User: The target is the DUF5082 domain-containing protein from Bacillus.

Target sequence: MGIEELNSQKSGLLSSISHQQGQLAELQMKIRRLITAKGKFVNNLEAIKQNQEQFKSLEINESSWKGQRATTFKETYEQQVISNLGRFIGELGRVQEDIDQAIRRLEREIAACESSILSLSRSVSMVDASIQVEVQKAGK

Starting binder: SHPFVIANEAMNATQIIINAKKAEIAAMGDDDPDKKDTEQLVKDLEELRAKPKEQKDASQAILDEIAGL

This is the structural model for those sequences.
């Protein structure tokens, strides 16, 4: 294989590395943004769980549910406030699972890009070694 | 069901209770022994009602972020 063909191979490999490096930077930005958003989501979910416990504490203190209407308010409170808060917490748990799956997907894509860049860089080194051999031959 | 529907249902149910308690307060005299406690319940409920809205907004922002990926 001649020097001109080896230089062409090297140029193609370097172009592929540049493309993968751009893709890696994009993926790293996306995963950083998603991890930051997840942190905010987890904090809010814990706050909602604490607020559900505060709602339950209001129910236990029966002085706020006095009178003939107390049974109707208690039933409404349990069925339409506390129960719906529990359902909301459950659905937010499913959103958190989706976020975690998205993070794991991005981690796998990042690892694949890193592995590809490493493999391409090794190929560049091999082509460089071949170029050096051909240069020395031509000097004779 | 979607988190936004459930959050709205919780907020609406809490608002119904808040409105009923505000009407009770309006009918109470200043010397009613339950008035201070009922006013505190309304304040507690209003604070707690704000939390599902905050989490709904945070959840929507995260879903928009995921969709842009």
């Amino acid at each position: 294989m001649g020097i001109e063909e080896l230089n062409s191979q090297k140029s193609g490999l370097l172009s592929s590395i540049s493309h993968q490096q751009g893709q890696l930077a994009e993926l790293q930005m996306k995963i950083r943004r998603l991890i930051t958003a997840k942190g905010k989501f987890v904090n809010n979910l814990e706050a909602i769980k604490q607020n559900q416990e505060q709602f339950k504490s209001l129910e236990i203190n029966e002085s706020s549910w006095k009178g003939q209407r107390a049974t109707t308010f208690k039933e409404t409170y349990e069925q339409q406030v506390i129960s719906n808060l529990g359902r909301f917490i459950g659905e937010l748990g499913r959103v958190q699972e989706d976020i975690d799956q998205a993070i794991r997907r991005l981690e796998r894509e990042i690892a694949a890009c890193e592995s590809s860049i490493l493999s391409l860089s090794r190929s560049v080194s091999m082509v460089d070694a071949s170029i050096q051999v051909e240069v020395q031959k031509a000097g004779k | 069901s979607h988190p936004f529907v459930i959050a709205n249902e919780a907020m609406n149910a809490t608002q119904i209770i808040i409105n009923a308690k505000k009407a009770e307060i309006a009918a109470m005299g200043d010397d009613d022994p339950d008035k201070k406690d009922t006013e505190q319940l309304v304040k507690d409920l209003e604070e707690l009602r704000a939390k599902p809205k905050e989490q709904k907004d945070a959840s929507q922002a995260i879903l928009d972020e995921i969709a842009g990926l």

The structures and effects discussed here are a structural model's predictions, plausible but never measured. What does the binder mutant A20L/L69K do?

Reply: A20 rests against target F73, and the binder's terminal L69 against target K30 and L34. The mutant is less likely to bind, by the model, so the starting design remains the incumbent. It has no reliable pose. Lysine may be repelled by target K30 and cover L34 poorly, though A20L could also contribute.

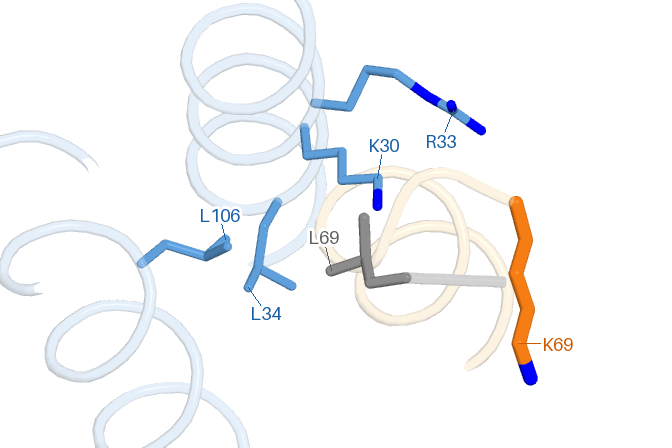
L69K, laid onto the starting pose near target K30, R33 and L34, with the old side chain gray, the new one orange and target residues blue. Each close-up shows one of several predicted models, with close polar atoms joined by dashes; the description keeps to bonds found in a majority of the models.

User: What about K51L/L69G?

Reply: K51, in helix 2, touches target N51, while L69 meets target K30 and L34. This pair is predicted to impair binding, and its placement is uncertain. Glycine removes a hydrophobic contact and leucine gives N51 a nonpolar neighbour; either could be responsible.

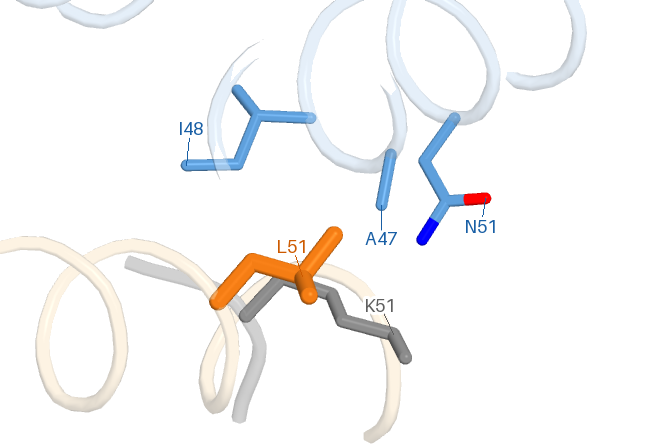
K51L beside target A47, I48 and N51.

User: And S59A on its own?

Reply: S59, in helix 2, only grazes target F41 and L92. The mutant is about level by the score and is not kept. Alanine brushes target N44 instead, apparently trading one marginal contact for another.

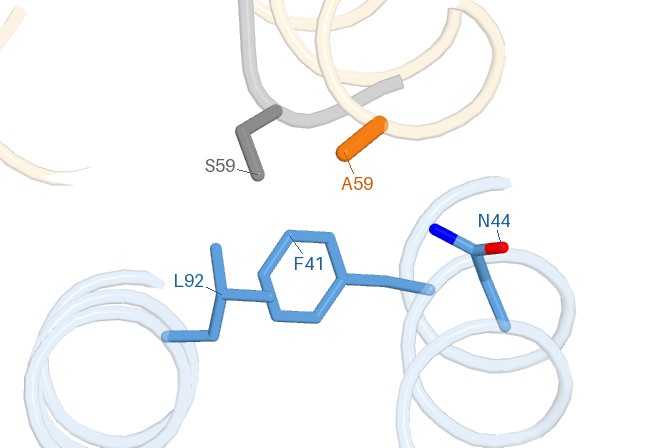
S59A with target F41, N44 and L92.

User: How does L48S/E65Q fare?

Reply: Both lie in helix 2, where L48 sits against target Q54 and F55 and E65 just reaches target R33. The mutant is inferior by the score. No dependable complex emerges, but a small polar serine would probably leave F55 poorly covered. The lost charge at 65 may matter too.

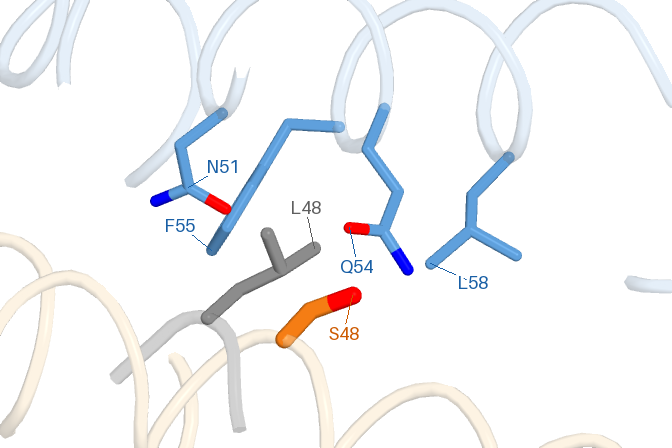
L48S facing target Q54, F55 and L58.

User: What happens with E9W/L48H?

Reply: E9, in helix 1, lightly touches target Q80, N84 and R87, and L48 contacts target Q54 and F55. By the model, this mutant is less likely to bind, with no clear docking position. Histidine may be too polar to replace leucine, or tryptophan too bulky for position 9.

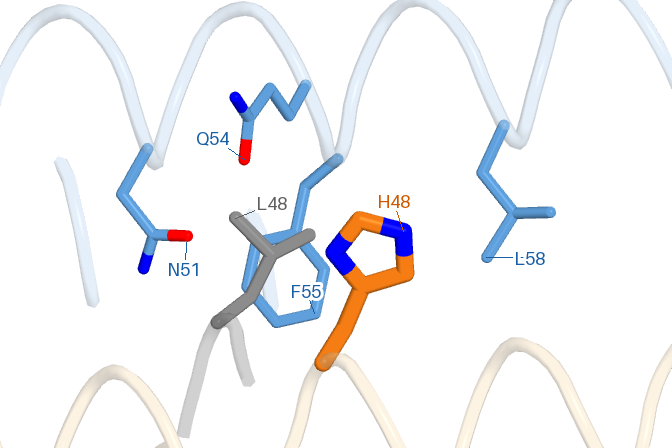
L48H near target Q54, F55 and L58.

User: What does A20V/D44Y change?

Reply: A20, in helix 1, meets target F73, and D44, in helix 2, skims target L58. Predicted binding is essentially unchanged, so the incumbent stays. Valine keeps the F73 contact and tyrosine settles onto L58. The contacts do not explain why that extra packing earns nothing.

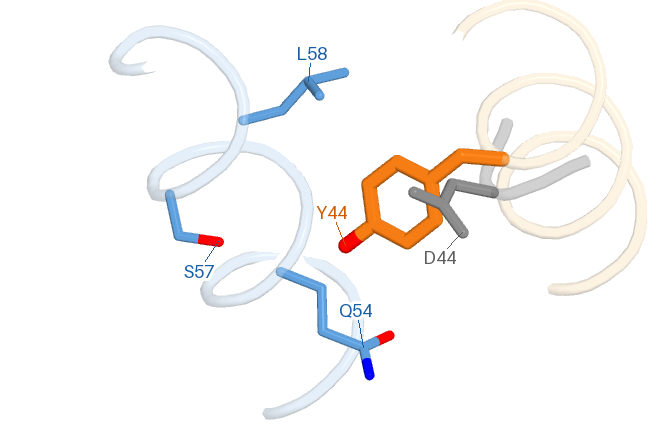
D44Y alongside target Q54, S57 and L58.

User: How about L41M?

Reply: L41, in helix 2, leans on target L58 and S64. The mutant roughly ties by the score and is set aside. Methionine holds no consistent target contact, which suggests that this leucine's packing contributes little here.

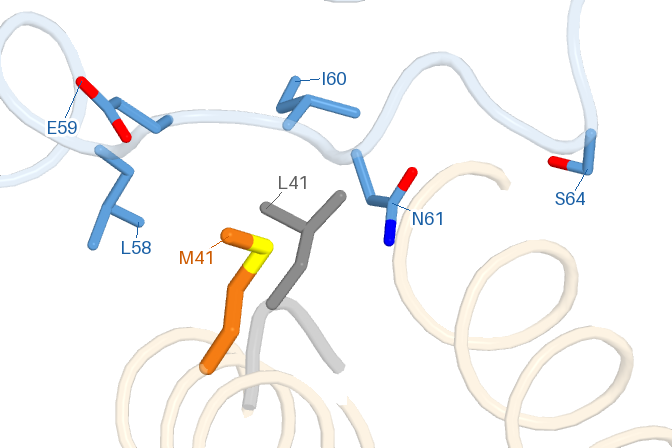
L41M by target L58, I60 and S64.

User: What is the effect of T14I?

Reply: T14, in helix 1, contacts target F55. By the model, the mutant is about as likely to bind, and threonine stays. Isoleucine meets target V81 instead, while binder P3 gains target L92 and binder I16 gains target Y77. The packing seems rearranged without net benefit.

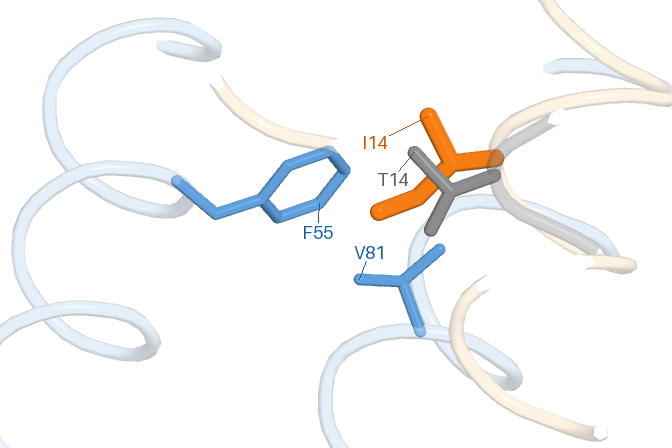
T14I with target F55 and V81.

User: And E9N/L45Y?

Reply: E9 brushes target Q80, N84 and R87, and L45, in helix 2, lies against target Y77. The pair is predicted to leave binding much the same and is not adopted. Asparagine grazes N84, while tyrosine contacts target F55 and L58 and hydrogen-bonds to target E62 and E78. Other contacts form too, but binder A13 loses target Q80, so gains and losses may cancel.

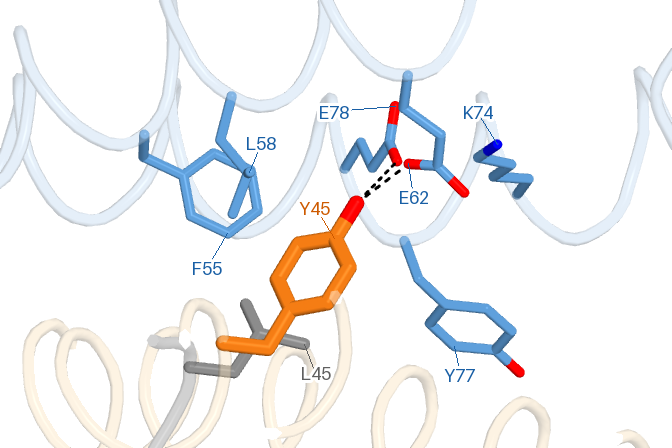
L45Y among target F55, L58, E62, Y77 and E78.

User: What comes of E9I/A58R?

Reply: E9 has those light contacts with target Q80, N84 and R87, and A58, in helix 2, hardly reaches target N44. The mutant is superior by the score and becomes the incumbent, carrying both mutations forward. Arginine lies against N44 and hydrogen-bonds to it, while isoleucine only skims Q80 and N84. Binder P3 gains target L92, binder P52 gains target F55, and binder Q55 hydrogen-bonds to target N51. Arginine's long polar reach is a plausible cause, but removing the charge at 9 may also help.

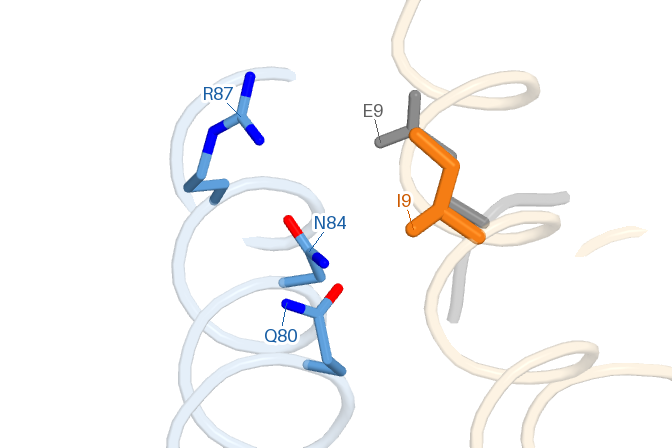
E9I next to target Q80, N84 and R87.

User: What does A13V do on that background?

Reply: A13, in helix 1, sits against target Q80. The mutation is predicted to impair binding severely and is dropped. Valine touches both Q80 and target V81. Its branched side chain may wedge apart closely packed helices, and it favors helix formation less than alanine, so an added contact need not help.

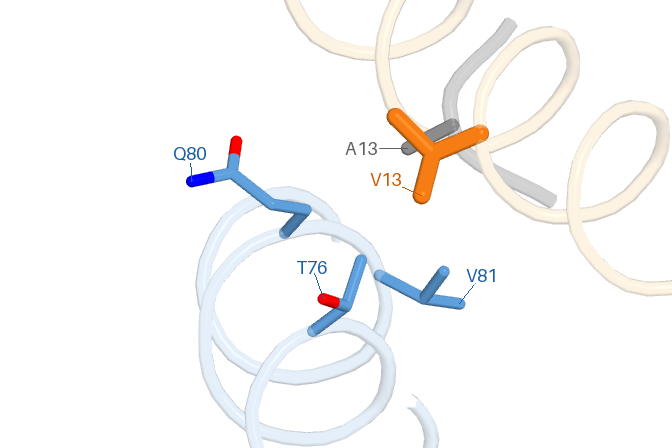
A13V opposite target T76, Q80 and V81.

User: How does L48Y/S59A compare?

Reply: In the incumbent, L48 contacts target Q54, F55 and L58, and S59 hydrogen-bonds to target N44. The mutant is far less likely to bind, by the model, and cannot be placed reliably. Tyrosine may crowd the leucine's site. Although S59A was neutral earlier, it now removes a hydrogen bond, so it may share the blame.

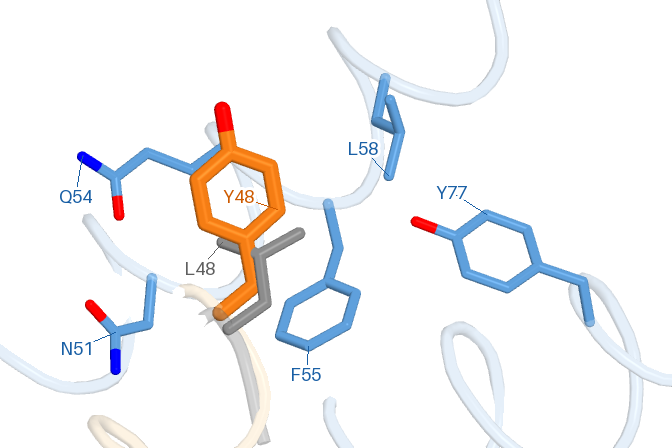
L48Y amid target Q54, F55, L58 and Y77.

User: What about E24Q/D37P?

Reply: E24, in helix 1, grazes target G67, Q68 and F73, while D37, in helix 2, forms a salt bridge with target K66. By the score, the mutant is inferior. Glutamine meets target W65, proline has no lasting target contact, and binder D34 also loses K66. The broken salt bridge and proline's tendency to disturb helices are likely causes, though E24Q cannot be cleared.

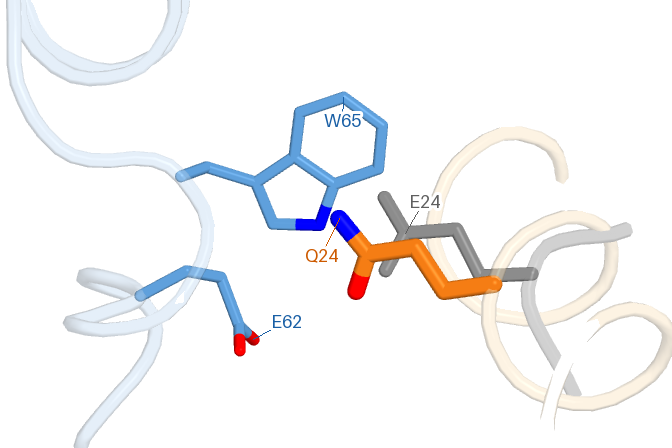
E24Q near target E62 and W65, with the old binder laid onto the new pose.

User: And F4G/I6V?

Reply: Early in helix 1, F4 touches target F88, and I6 spans target N84, R87 and F88. Together the mutations are predicted to impair binding. Valine keeps the same partners, but glycine makes no stable contact. Binder I9 gains N84, while binder Q55 loses its packing on target N51 and its hydrogen bond to the target A47 backbone. Losing the aromatic ring and loosening the helix may explain the result, as may valine's shorter reach.

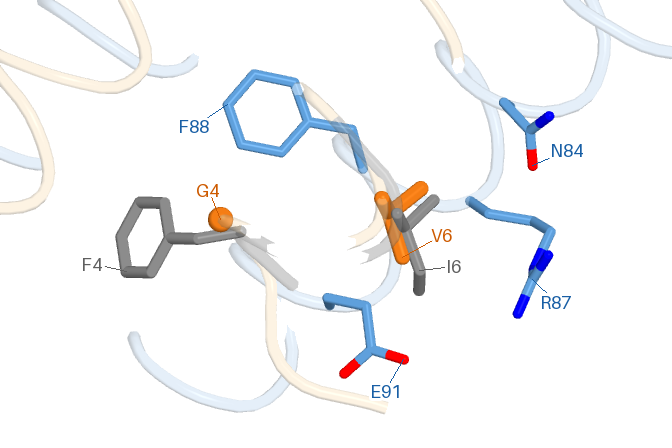
F4G/I6V with target N84, R87, F88 and E91.

User: What happens with P52L?

Reply: P52, within helix 2, contacts target N51, F55 and L85. This mutant is far superior by the score and takes over as the incumbent. Leucine bridges target F55, L85 and F88, probably filling that hydrophobic patch better while restoring the helical backbone hydrogen bond that proline cannot donate. The binder L48 backbone now hydrogen-bonds to target N51, binder K21 bonds to the target N61 backbone, and binder L41 reaches target I60. Some packing is lost, including binder A10 on L85.

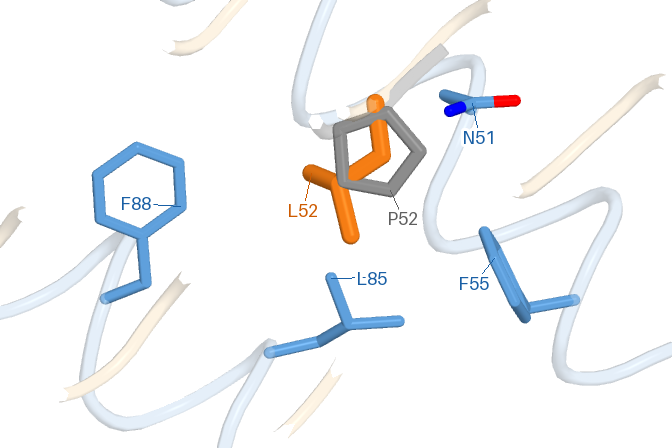
P52L among target N51, F55, L85 and F88.

User: How does E24Y/E65K fare from there?

Reply: E24 now lies near the like-charged target E62, and E65 forms a salt bridge with target K40. The mutant is much less likely to bind, by the model, and its pose is unresolved. Lysine would turn attraction to K40 into repulsion, perhaps outweighing any relief near E62, and tyrosine might itself fit poorly.

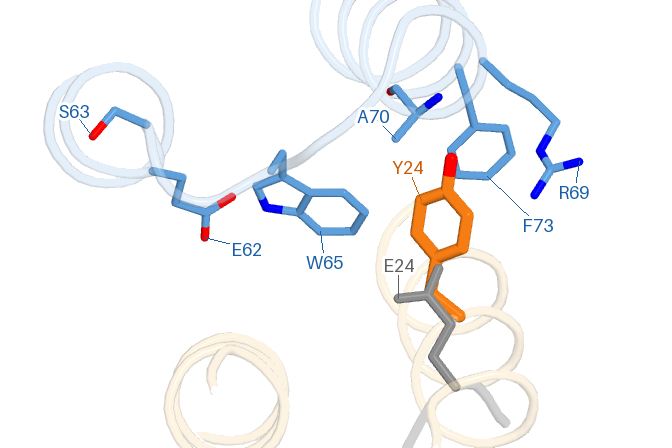
E24Y near target E62, W65, R69 and F73.

User: What does I62Q do?

Reply: I62, in helix 2, rests on target A37, K40 and F41. The mutant is comparable by the score, so isoleucine stays. Glutamine retains K40 and F41 and hydrogen-bonds to the K40 backbone. Binder E65 loses its salt bridge and contacts with the target loop shift, so the changes may offset one another.

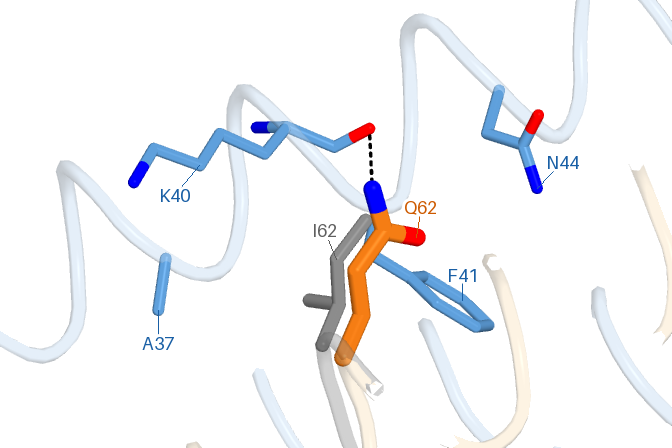
I62Q beside target A37, K40, F41 and N44.

User: Which design is best overall?

Reply: The E9I/P52L/A58R design, which by the model is far more likely to bind than the start and has a confidently predicted interface.

Its sequence: SHPFVIANIAMNATQIIINAKKAEIAAMGDDDPDKKDTEQLVKDLEELRAKLKEQKDRSQAILDEIAGL

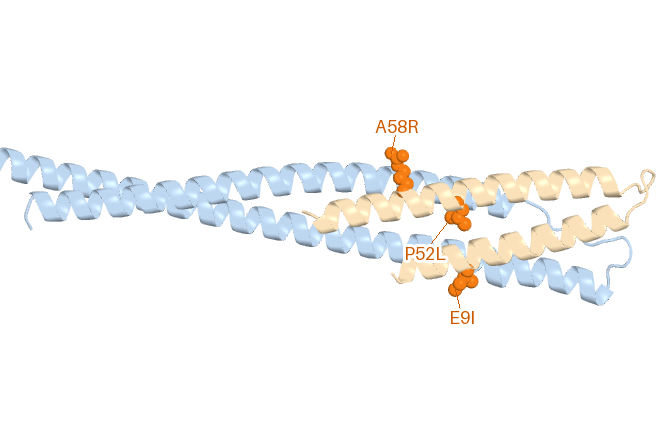
The whole final complex, with the target pale blue, the binder pale orange and the E9I/P52L/A58R side chains as orange spheres.

User: What does this target want from a binder?

Reply: The predictions favor two helices presenting hydrophobic side chains to target F55, L85 and F88. The clearest preference is leucine over proline at binder position 52. Binder P3, F4, I6 and A7 gather around F88, and binder L48 covers target F55 and L58. Keeping F4, L48 and L69 in the binder looks prudent, although each was changed only alongside another mutation.

At the polar edge, the predictions favor binder R58 near target N44, with I9 as its companion mutation, and appear to favor an acidic residue at binder 65 opposite target K40. Binder positions 14, 41 and 62 each tolerate the single substitution tried, without gain.

The predictions favor keeping binder position 13 as small as alanine, since even valine is costly. More tentatively, they argue against glycine or proline in the contacting helices, serine, histidine or tyrosine at 48, and lysine at 65 or 69, where it would face the target's own lysines.